# An antibody Fv against an Acidobacteriota gamma-butyrobetaine hydroxylase-like domain

The starting design was an antibody Fv set against a gamma-butyrobetaine hydroxylase-like N-terminal domain-containing protein from an Acidobacteriota bacterium, lying across several strands and their adjoining loops. All structures and effects of changes described here were computed, not measured. Numbering is sequential along each chain.

Target: MKPARIEIFPSGELGIVWEDGHESFYPGKDLRCQCRCALCVDEATGRKILDDARVPGDVRPARADPVGNYGINIAFSDGHSTGIYANRWLREHCPCGGPH

Starting design: VH: EVQLVESGGGLVQPGGSLRLSCAASGFTINRDMMHWVRQAPGKGLEWVASIFLRTGFTSYADSVKGRFTISADTSKNTAYLQMNSLRAEDTAVYYCARDLTVTTGDGVIQYGVGLDYWGQGTLVTVSS VL: DIQMTQSPSSLSASVGDRVTITCRASQSISDYLAWYQQKPGKAPKLLIYSASSLQSGVPSRFSGSRSGTDFTLTISSLQPEDFATYYCQQVYRLPWTFGQGTKVEIK

The predicted pose of the binder on its target:
């Protein structure tokens, strides 16, 4: 499933309207704490490097850039910009609590 | 055409209450962020509160938190500011304003980059 | 909270002058900065958003720029209708904050 729209809110969410019309609203801190880039996760072991307690509670997406047809690169207000979030991962982790 | 019309201002004693209304036309408030901004006589602008019904978001300035409540009625296309426990420092012209939405070159939609439409304002005077 | 410091507080200028107003943020706000014009008894009017983007219907003599945390509104050739008070606003992080305003007066 692909995003039809990507939205950035001053309340701190990243919004996605999917091609099927479903809307997902991702709190910025939740996304930031789930970043899988090499600065946040050890690639060799899979162990999380990022300490969630050091992420500001009001961290937000500041910029979003589509990557190919498969993902979104998100730059955050704490200066972190190296994470790419796969569209499939985002759909599966929609905060709505339903299966995706 | 987008229009915003505030009403409900007036003279009130300290500790009193008022409800301000912001009637919107030319757009649907359930799809846009709405804001209240105030200006004390002869002073600058102060952001007061925001609402975005689509996400359930509300936020308040520290100076009004716990006393003011922003809400909206989609059937009337109207936003409200319920002001309780009013103080002399709440004396101001109160504006409602619509959030500017822009689309980046990559097609990403950004909310909250400015306030593109403002009402005429309604005066609230808190005085004994 | 992010503090926005405008300078000058007021200035006097003649029609045709180049006018420059500065706004400094107390921390990085990227390009999340708006400029407004307000005439007496009227609501503010949006001039510039995203630091340098001109709002539709605003004359091209208005421009905005950024250098780090310093933001500048420039009026290249002041017109009679430009005598007003100008405000910057950061929209990077809640609570949103305005500068204290700059009044532009006829010399």
């Amino acid at each position: 499933m692909k995003p039809a729209r990507i939205e950035i809110f001053p309340s701190g969410e990243l919004g996605i309207v999917w091609e099927d019309g479903h809307e997902s609203f991702y709190p910025g801190k939740d996304l930031r704490c789930q970043c899988r880039c090499a600065l946040c996760v050890d690639e060799a072991t899979g162990r999380k490097i990022l300490d969630d307690a050091r992420v500001p509670g009001d961290v937000r997406p500041a910029r979003a850039d589509p990557v190919g047809n498969y993902g979104i690169n998100i730059a955050f207000s704490d200066g972190h910009s190296t994470g790419i979030y796969a569209n499939r991962w985002l759909r599966e982790h929609c905060p709505c609590g339903g299966p995706h | 055409e987008v229009q915003l019309v505030e009403s409900g201002g007036g003279l009130v004693q300290p500790g009193g209450s008022l409800r301000l209304s912001c009637a919107a036309s030319g757009f649907t408030i359930n799809r846009d962020m709405m804001h209240w901004v105030r200006q004390a006589p002869g002073k600058g602008l102060e952001w007061v509160a925001s609402i975005f019904l689509r996400t359930g978001f509300t936020s308040y300035a520290d100076s009004v938190k716990g006393r003011f409540t922003i809400s909206a009625d989609t059937s009337k296309n109207t936003a409200y500011l319920q002001m309780n426990s009013l103080r002399a420092e709440d004396t101001a012209v109160y504006y409602c304003a619509r959030d500017l939405t822009v689309t980046t070159g990559d097609g990403v939609i950004q909310y909250g980059v400015g306030l593109d439409y403002w009402g005429q304002g309604t005066l609230v005077t808190v005085s004994s | 909270d992010i503090q926005m410091t405008q300078s000058p507080s007021s200035l006097s200028a003649s029609v045709g002058d180049r006018v420059t107003i500065t706004c400094r943020a107390s921390q990085s706000i990227s390009d999340y900065l708006a400029w407004y014009q307000q005439k007496p008894g009227k609501a503010p009017k949006l001039l510039i958003y995203s630091a340098s983007s001109l709002q539709s219907g605003v004359p091209s003599r208005f421009s905005g720029s950024r250098s780090g945390t310093d933001f500048t509104l420039t009026i290249s050739s002041l017109q009679p209708e430009d005598f007003a008070t100008y405000y910057c606003q950061q929209v990077y992080r809640l609570p949103w904050t305005f500068g204290q305003g700059t009044k532009v007066e006829i010399k």

In CDR-H3, heavy-chain I109 and Y111 made backbone hydrogen bonds with the target strand running from I6 to I8. From CDR-H2, heavy-chain R54 formed salt bridges with target E7 and E23. The light chain met target P10, the stretch from D58 to A62, and S77.

## Heavy-chain Y111W and light-chain L94D

The variant with heavy-chain Y111W and light-chain L94D was a poorer predicted binder than the start. Y111 had hydrogen-bonded to target E7 and packed against E7 and F9, while L94 only grazed target P10. Tryptophan is bulkier and lacks the hydroxyl, but without a reliable pose neither change could be singled out.

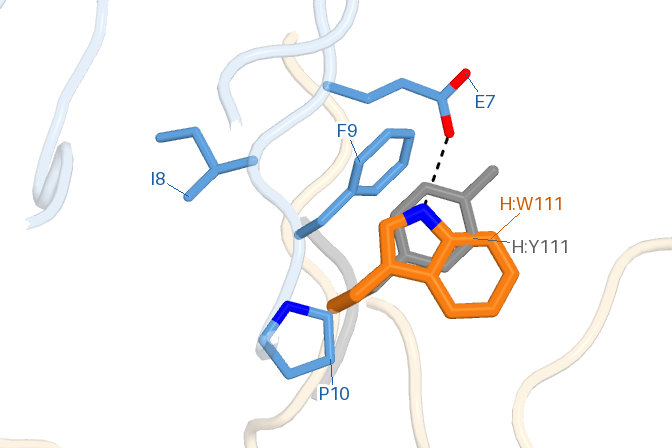
Heavy-chain Y111W beside target E7, I8, F9 and P10, with the old side chain gray, the new one orange and target residues blue. In every panel, a dashed line is a polar contact in that particular model; the text goes by what most predictions agree on, which may be fewer bonds.

## Heavy-chain Y111N and light-chain Y92Q

The model suggested that heavy-chain Y111N with light-chain Y92Q left affinity far lower. Two rings went at once, one from target E7 and F9, the other from target S77. Small amides probably covered these surfaces poorly, though the pose was uncertain and the two effects were inseparable.

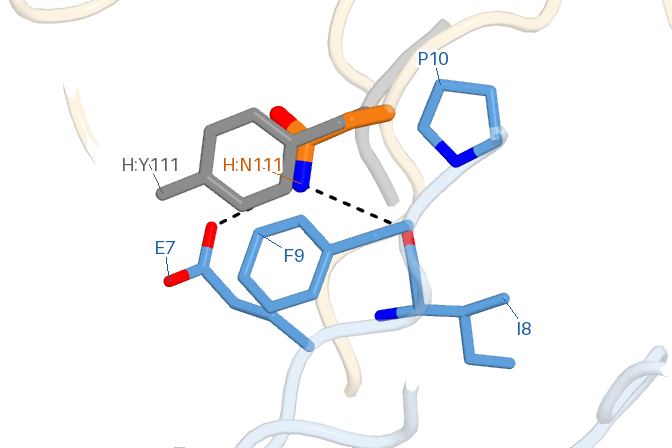
Heavy-chain Y111N with target E7, I8, F9 and P10.

## Light-chain Y92D

Light-chain Y92D was predicted to be detrimental. The tyrosine had packed on target S77 and hydrogen-bonded to its backbone, while its own backbone bonded to target R60. No dependable pose emerged, but aspartate was plausibly too short to replace the ring.

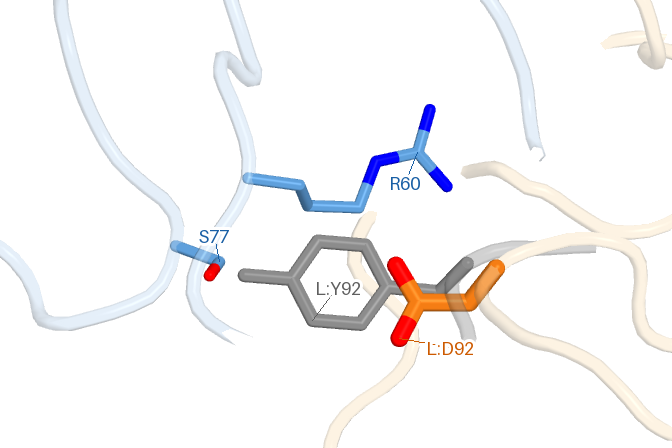
Light-chain Y92D near target R60 and S77.

## Heavy-chain V108S

Predicted affinity was badly compromised by heavy-chain V108S. The valine had sat against target I6, I8 and A64, a nonpolar patch beside the backbone pairing. The variant could not be placed confidently; a small polar serine would presumably leave that patch poorly covered.

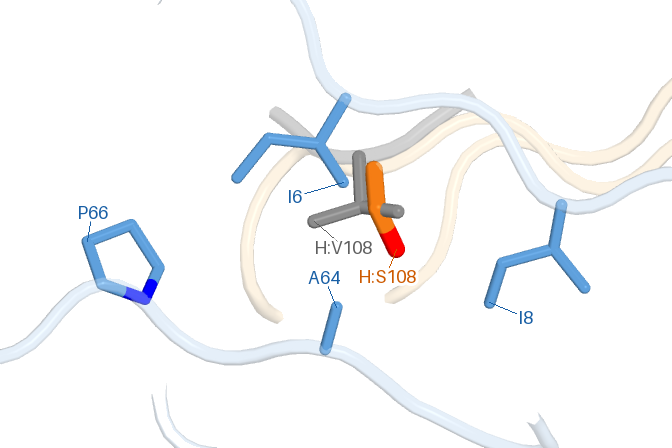
Heavy-chain V108S among target I6, I8, A64 and P66.

## Light-chain W96V

Light-chain W96V gave a much poorer predicted binder. The tryptophan had packed on target P10, and aromatic faces suit proline rings. Valine may have removed that contact or the support for neighbouring loops, but no trustworthy pose showed which.

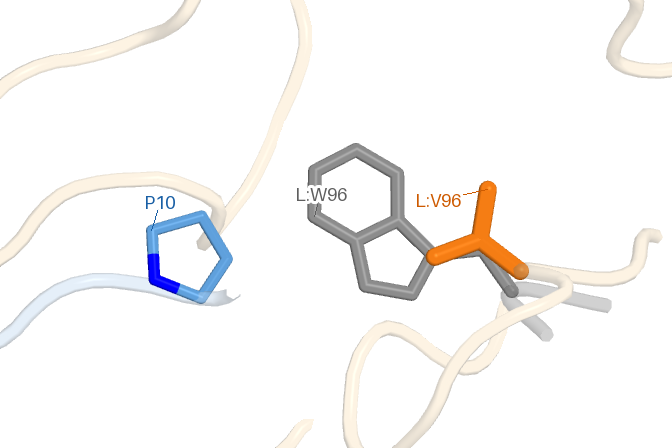
Light-chain W96V beside target P10.

## Heavy-chain F57E

The model put affinity far higher with heavy-chain F57E, which became the best design so far. The phenylalanine had packed on target S11, whereas the glutamate hardly reached it.

Contacts shifted elsewhere. Heavy-chain Y111 gained packing on target P10, light-chain Q27 a hydrogen bond to target D58, and light-chain Y32 packing on target R60. Light-chain Y32 and Y92 lost their bonds to the backbone of target A62 and S77, respectively. Removing the ring perhaps let the Fv settle differently, since the glutamate's own contacts did not explain the gain.

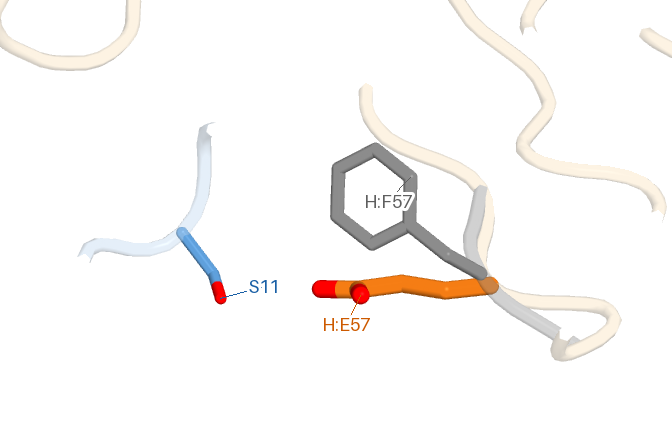
Heavy-chain F57E near target S11, with the old binder laid onto the new pose.

## Light-chain V91W and R93H

Together, light-chain V91W and R93H were predicted to be very detrimental. V91 had only brushed target R60, while R93 made a salt bridge with target D58. The large tryptophan might have crowded the loop, and a mostly neutral histidine would pair poorly with aspartate. The pose was too uncertain to test either idea.

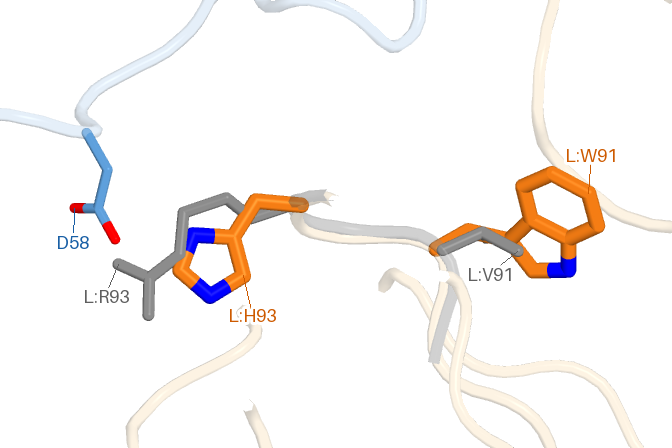
Light-chain R93H and V91W with target D58.

## Heavy-chain T55R

Predicted affinity improved greatly with heavy-chain T55R, and it joined F57E in the best design so far. The threonine had by then only a marginal contact with target F25. Arginine packed on target F9 and F25 and formed a salt bridge with target E13, although heavy-chain Y111 lost its packing on target P10. A long side chain with a positive tip seemed well suited to two aromatic rings beside an acid.

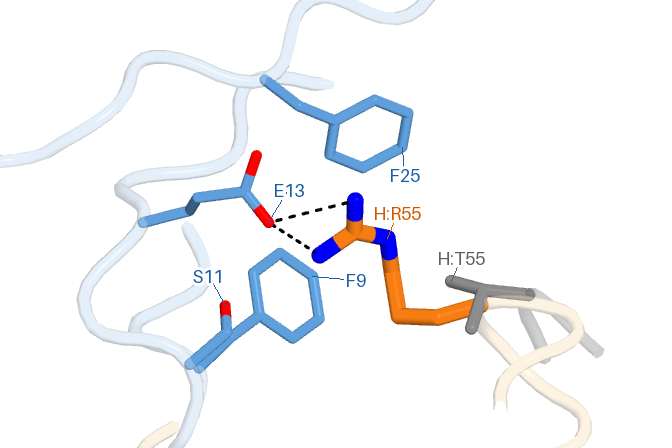
Heavy-chain T55R with target F9, S11, E13 and F25.

## Light-chain Y92D, with heavy-chain E57 and R55 in place

On this background, light-chain Y92D gave a far weaker predicted binder. The tyrosine now packed on target D58, R60 and S77 and hydrogen-bonded to all three. Aspartate kept only the bond from its backbone to R60. Light-chain Q27 and Y32 also lost hydrogen bonds to target D58 and P61, though light-chain W96 gained packing on target P10. Lost packing and an acid near target D58 were both plausible causes.

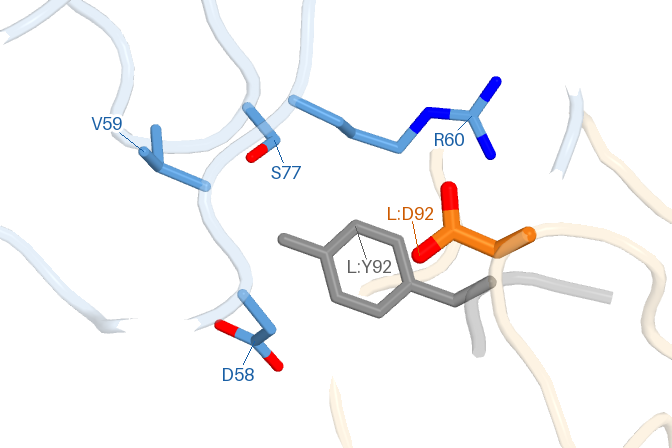
Light-chain Y92D with target D58, V59, R60 and S77.

## Light-chain Y92F

The model suggested that light-chain Y92F left affinity about where it was, and the tyrosine stayed. Phenylalanine lost the hydrogen bonds to target D58 and S77 but kept the packing on D58, R60 and S77 and its backbone bond to R60. The ring therefore appeared to matter more than the hydroxyl.

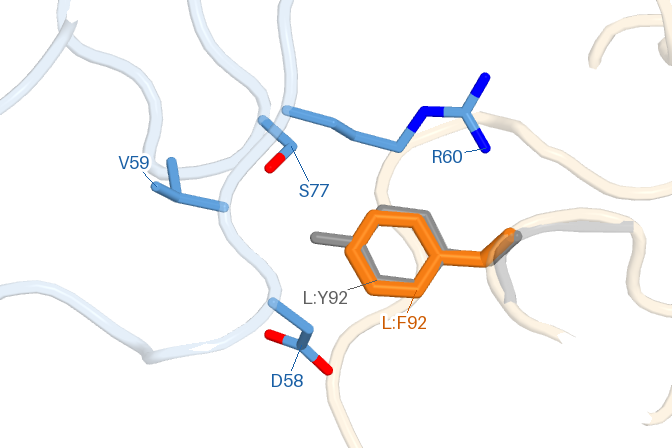
Light-chain Y92F with target D58, V59, R60 and S77.

## Heavy-chain R54K and R55T

Heavy-chain R54K with R55T was predicted to be strongly detrimental. Lysine kept the salt bridge to target E7 and packed on target F9, but lost target E23. Threonine made no lasting contact, giving up target F9, F25 and E13. Since this undid T55R, the reversal probably explained much of the drop, leaving the cost of the lysine unknown.

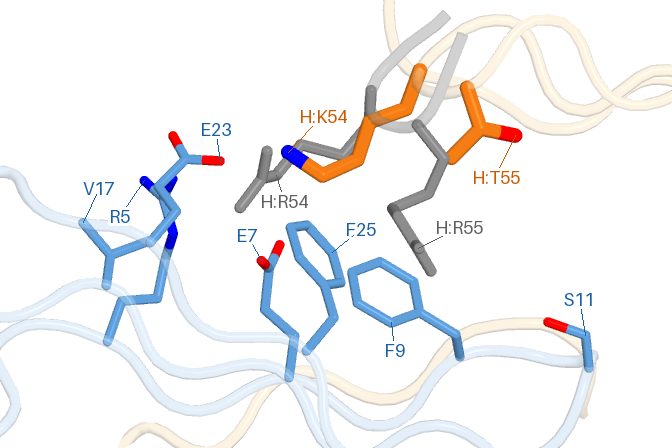
Heavy-chain R54K and R55T with target R5, E7, F9, S11, V17, E23 and F25.

## Heavy-chain Q110I and light-chain Y32F

Predicted affinity improved with heavy-chain Q110I and light-chain Y32F, and both were carried into the best design so far. Isoleucine packed on target I8 as the glutamine had, offering it a wholly nonpolar partner. Phenylalanine gave up the hydrogen bond to the backbone of target P61, kept the packing on R60 and added A62. Better nonpolar packing was a reasonable explanation, but neither change was tested alone.

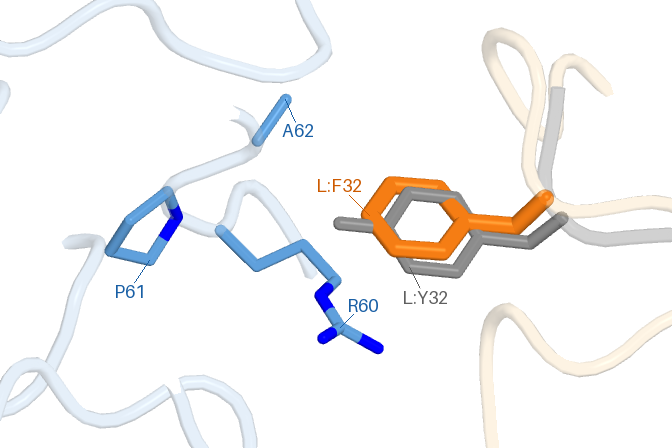
Light-chain Y32F with target R60, P61 and A62.

## Light-chain Y92Q

Light-chain Y92Q on its own made a poorer predicted binder. Glutamine still packed on and hydrogen-bonded with target R60 and S77, but lost all contact with target D58. As phenylalanine had been tolerated, the missing ring was the likelier cause than the missing bond.

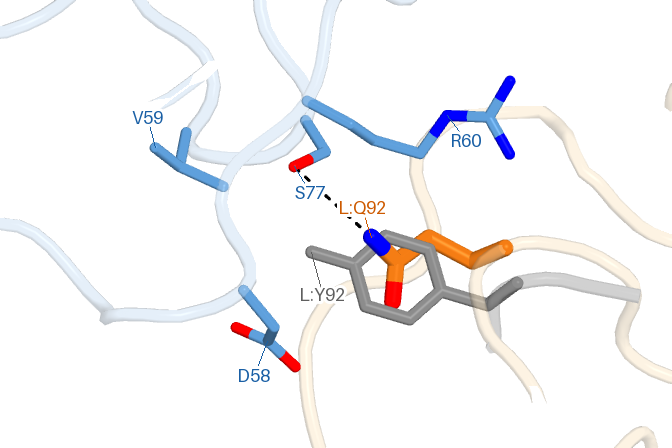
Light-chain Y92Q with target D58, V59, R60 and S77.

## Light-chain R93K

The model left affinity essentially unchanged with light-chain R93K, so the arginine stayed. Lysine kept both the packing and the salt bridge with target D58, suggesting that either long positive side chain could serve.

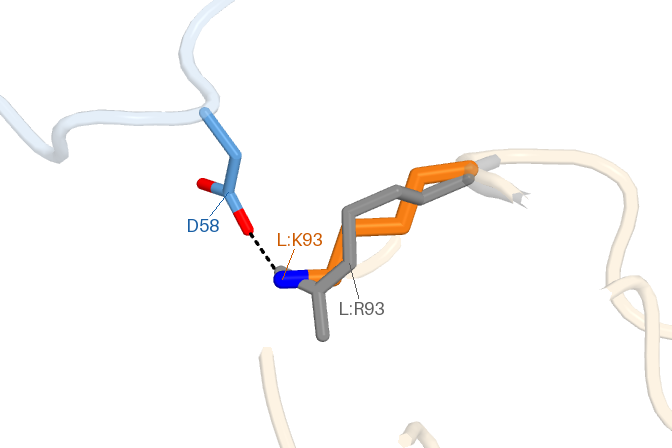
Light-chain R93K beside target D58.

## Light-chain F32E

Light-chain F32E was predicted to do considerable harm. Glutamate formed a salt bridge with target R60 but lost the ring's packing on R60 and A62, and light-chain S30 lost its packing on target S77. The charge pair apparently could not repay the lost surface, perhaps because water competes well for exposed charges.

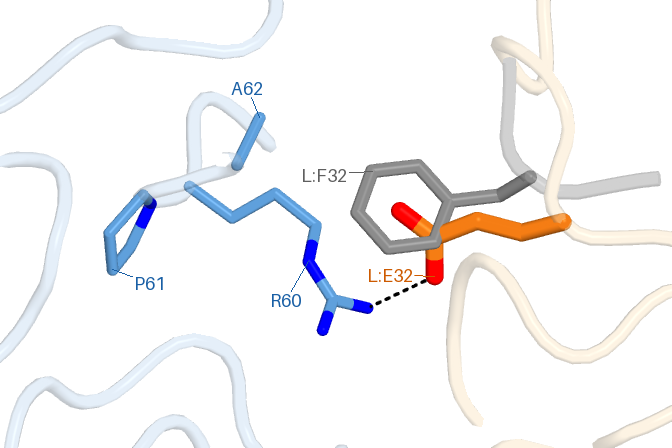
Light-chain F32E with target R60, P61 and A62.

## Light-chain S28N

Predicted affinity was effectively unaltered by light-chain S28N, which was not kept. The serine had scarcely met target S77, and asparagine reached its backbone with a hydrogen bond. At the rim of the interface, that bond may simply have replaced one to water.

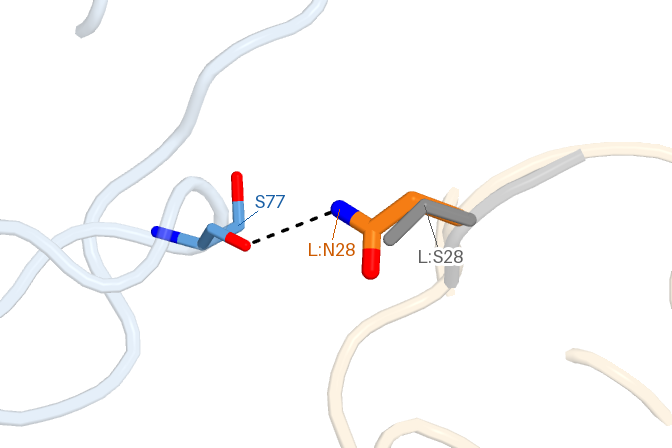
Light-chain S28N beside target S77.

## Heavy-chain R54P and light-chain F32Y

Heavy-chain R54P with light-chain F32Y gave a weaker predicted binder. Proline lost the salt bridges to target E7 and E23 and made no stable contact. Tyrosine hydrogen-bonded to target R60 and the P61 backbone but no longer packed on A62. CDR-H3 contacts shifted too, with heavy-chain V108 leaving target I8. The lost salt bridges were a plausible cause, though the tyrosine also undid half of an earlier favorable pair.

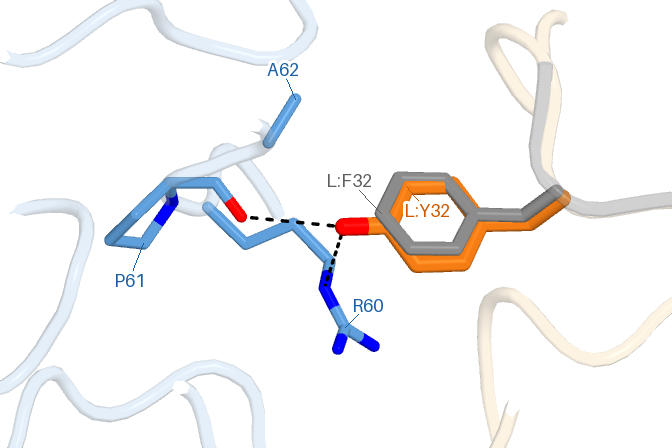
Light-chain F32Y with target R60, P61 and A62.

## Light-chain Y92E

The model suggested lower affinity with light-chain Y92E. Glutamate kept its contacts with target R60 and a hydrogen bond to S77, but lost D58 and the packing on S77. Light-chain Q27 and S30 also lost hold of target D58 and S77, respectively. As with aspartate and glutamine, polar contacts seemed no substitute for a ring.

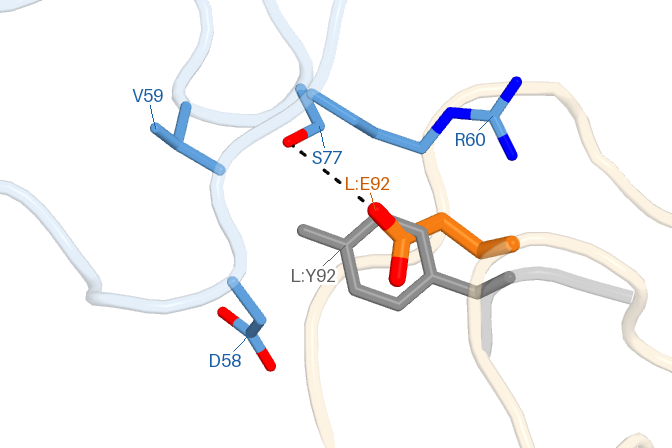
Light-chain Y92E with target D58, V59, R60 and S77.

## The final design

The best design overall carried heavy-chain T55R, F57E and Q110I with light-chain Y32F. Its interface was confidently modelled, and it was predicted to bind far better than the start.

Final design: VH: EVQLVESGGGLVQPGGSLRLSCAASGFTINRDMMHWVRQAPGKGLEWVASIFLRRGETSYADSVKGRFTISADTSKNTAYLQMNSLRAEDTAVYYCARDLTVTTGDGVIIYGVGLDYWGQGTLVTVSS VL: DIQMTQSPSSLSASVGDRVTITCRASQSISDFLAWYQQKPGKAPKLLIYSASSLQSGVPSRFSGSRSGTDFTLTISSLQPEDFATYYCQQVYRLPWTFGQGTKVEIK

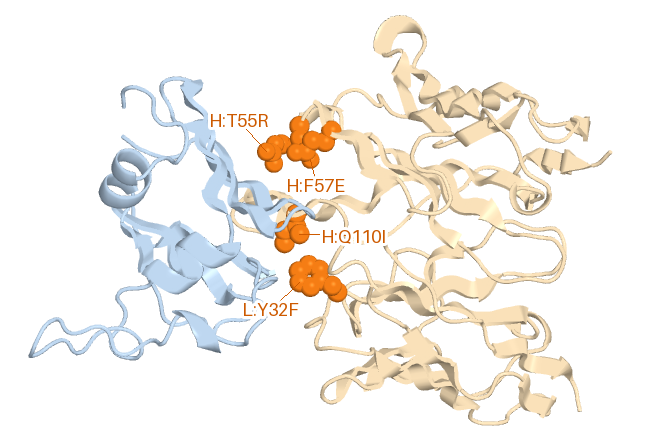
The whole final complex, with the target pale blue, the binder pale orange and side chains that differ from the start as orange spheres.

## What this target wants from a binder

The predictions favored a CDR-H3 paired with the backbone of target I6 and I8, with a nonpolar side chain at heavy-chain 108 covering target I6, I8 and A64. Isoleucine at heavy-chain 110 and tyrosine at 111 fitted this picture, though both were only changed in pairs.

In CDR-H2, they favored arginine at heavy-chain 55, lying across target F9 and F25 and reaching E13. Arginine at heavy-chain 54 bridged target E7 and E23, but its contribution was never isolated. At heavy-chain 57, glutamate was much preferred to phenylalanine, despite ending up near target E13.

In the light chain, they favored aromatic rings at 32 and 92 around target R60, arginine or lysine at 93 facing target D58, and tryptophan over valine at 96. The changes to avoid were serine at heavy-chain 108 and acids or amides in place of those light-chain rings, even where they offered a salt bridge or hydrogen bond.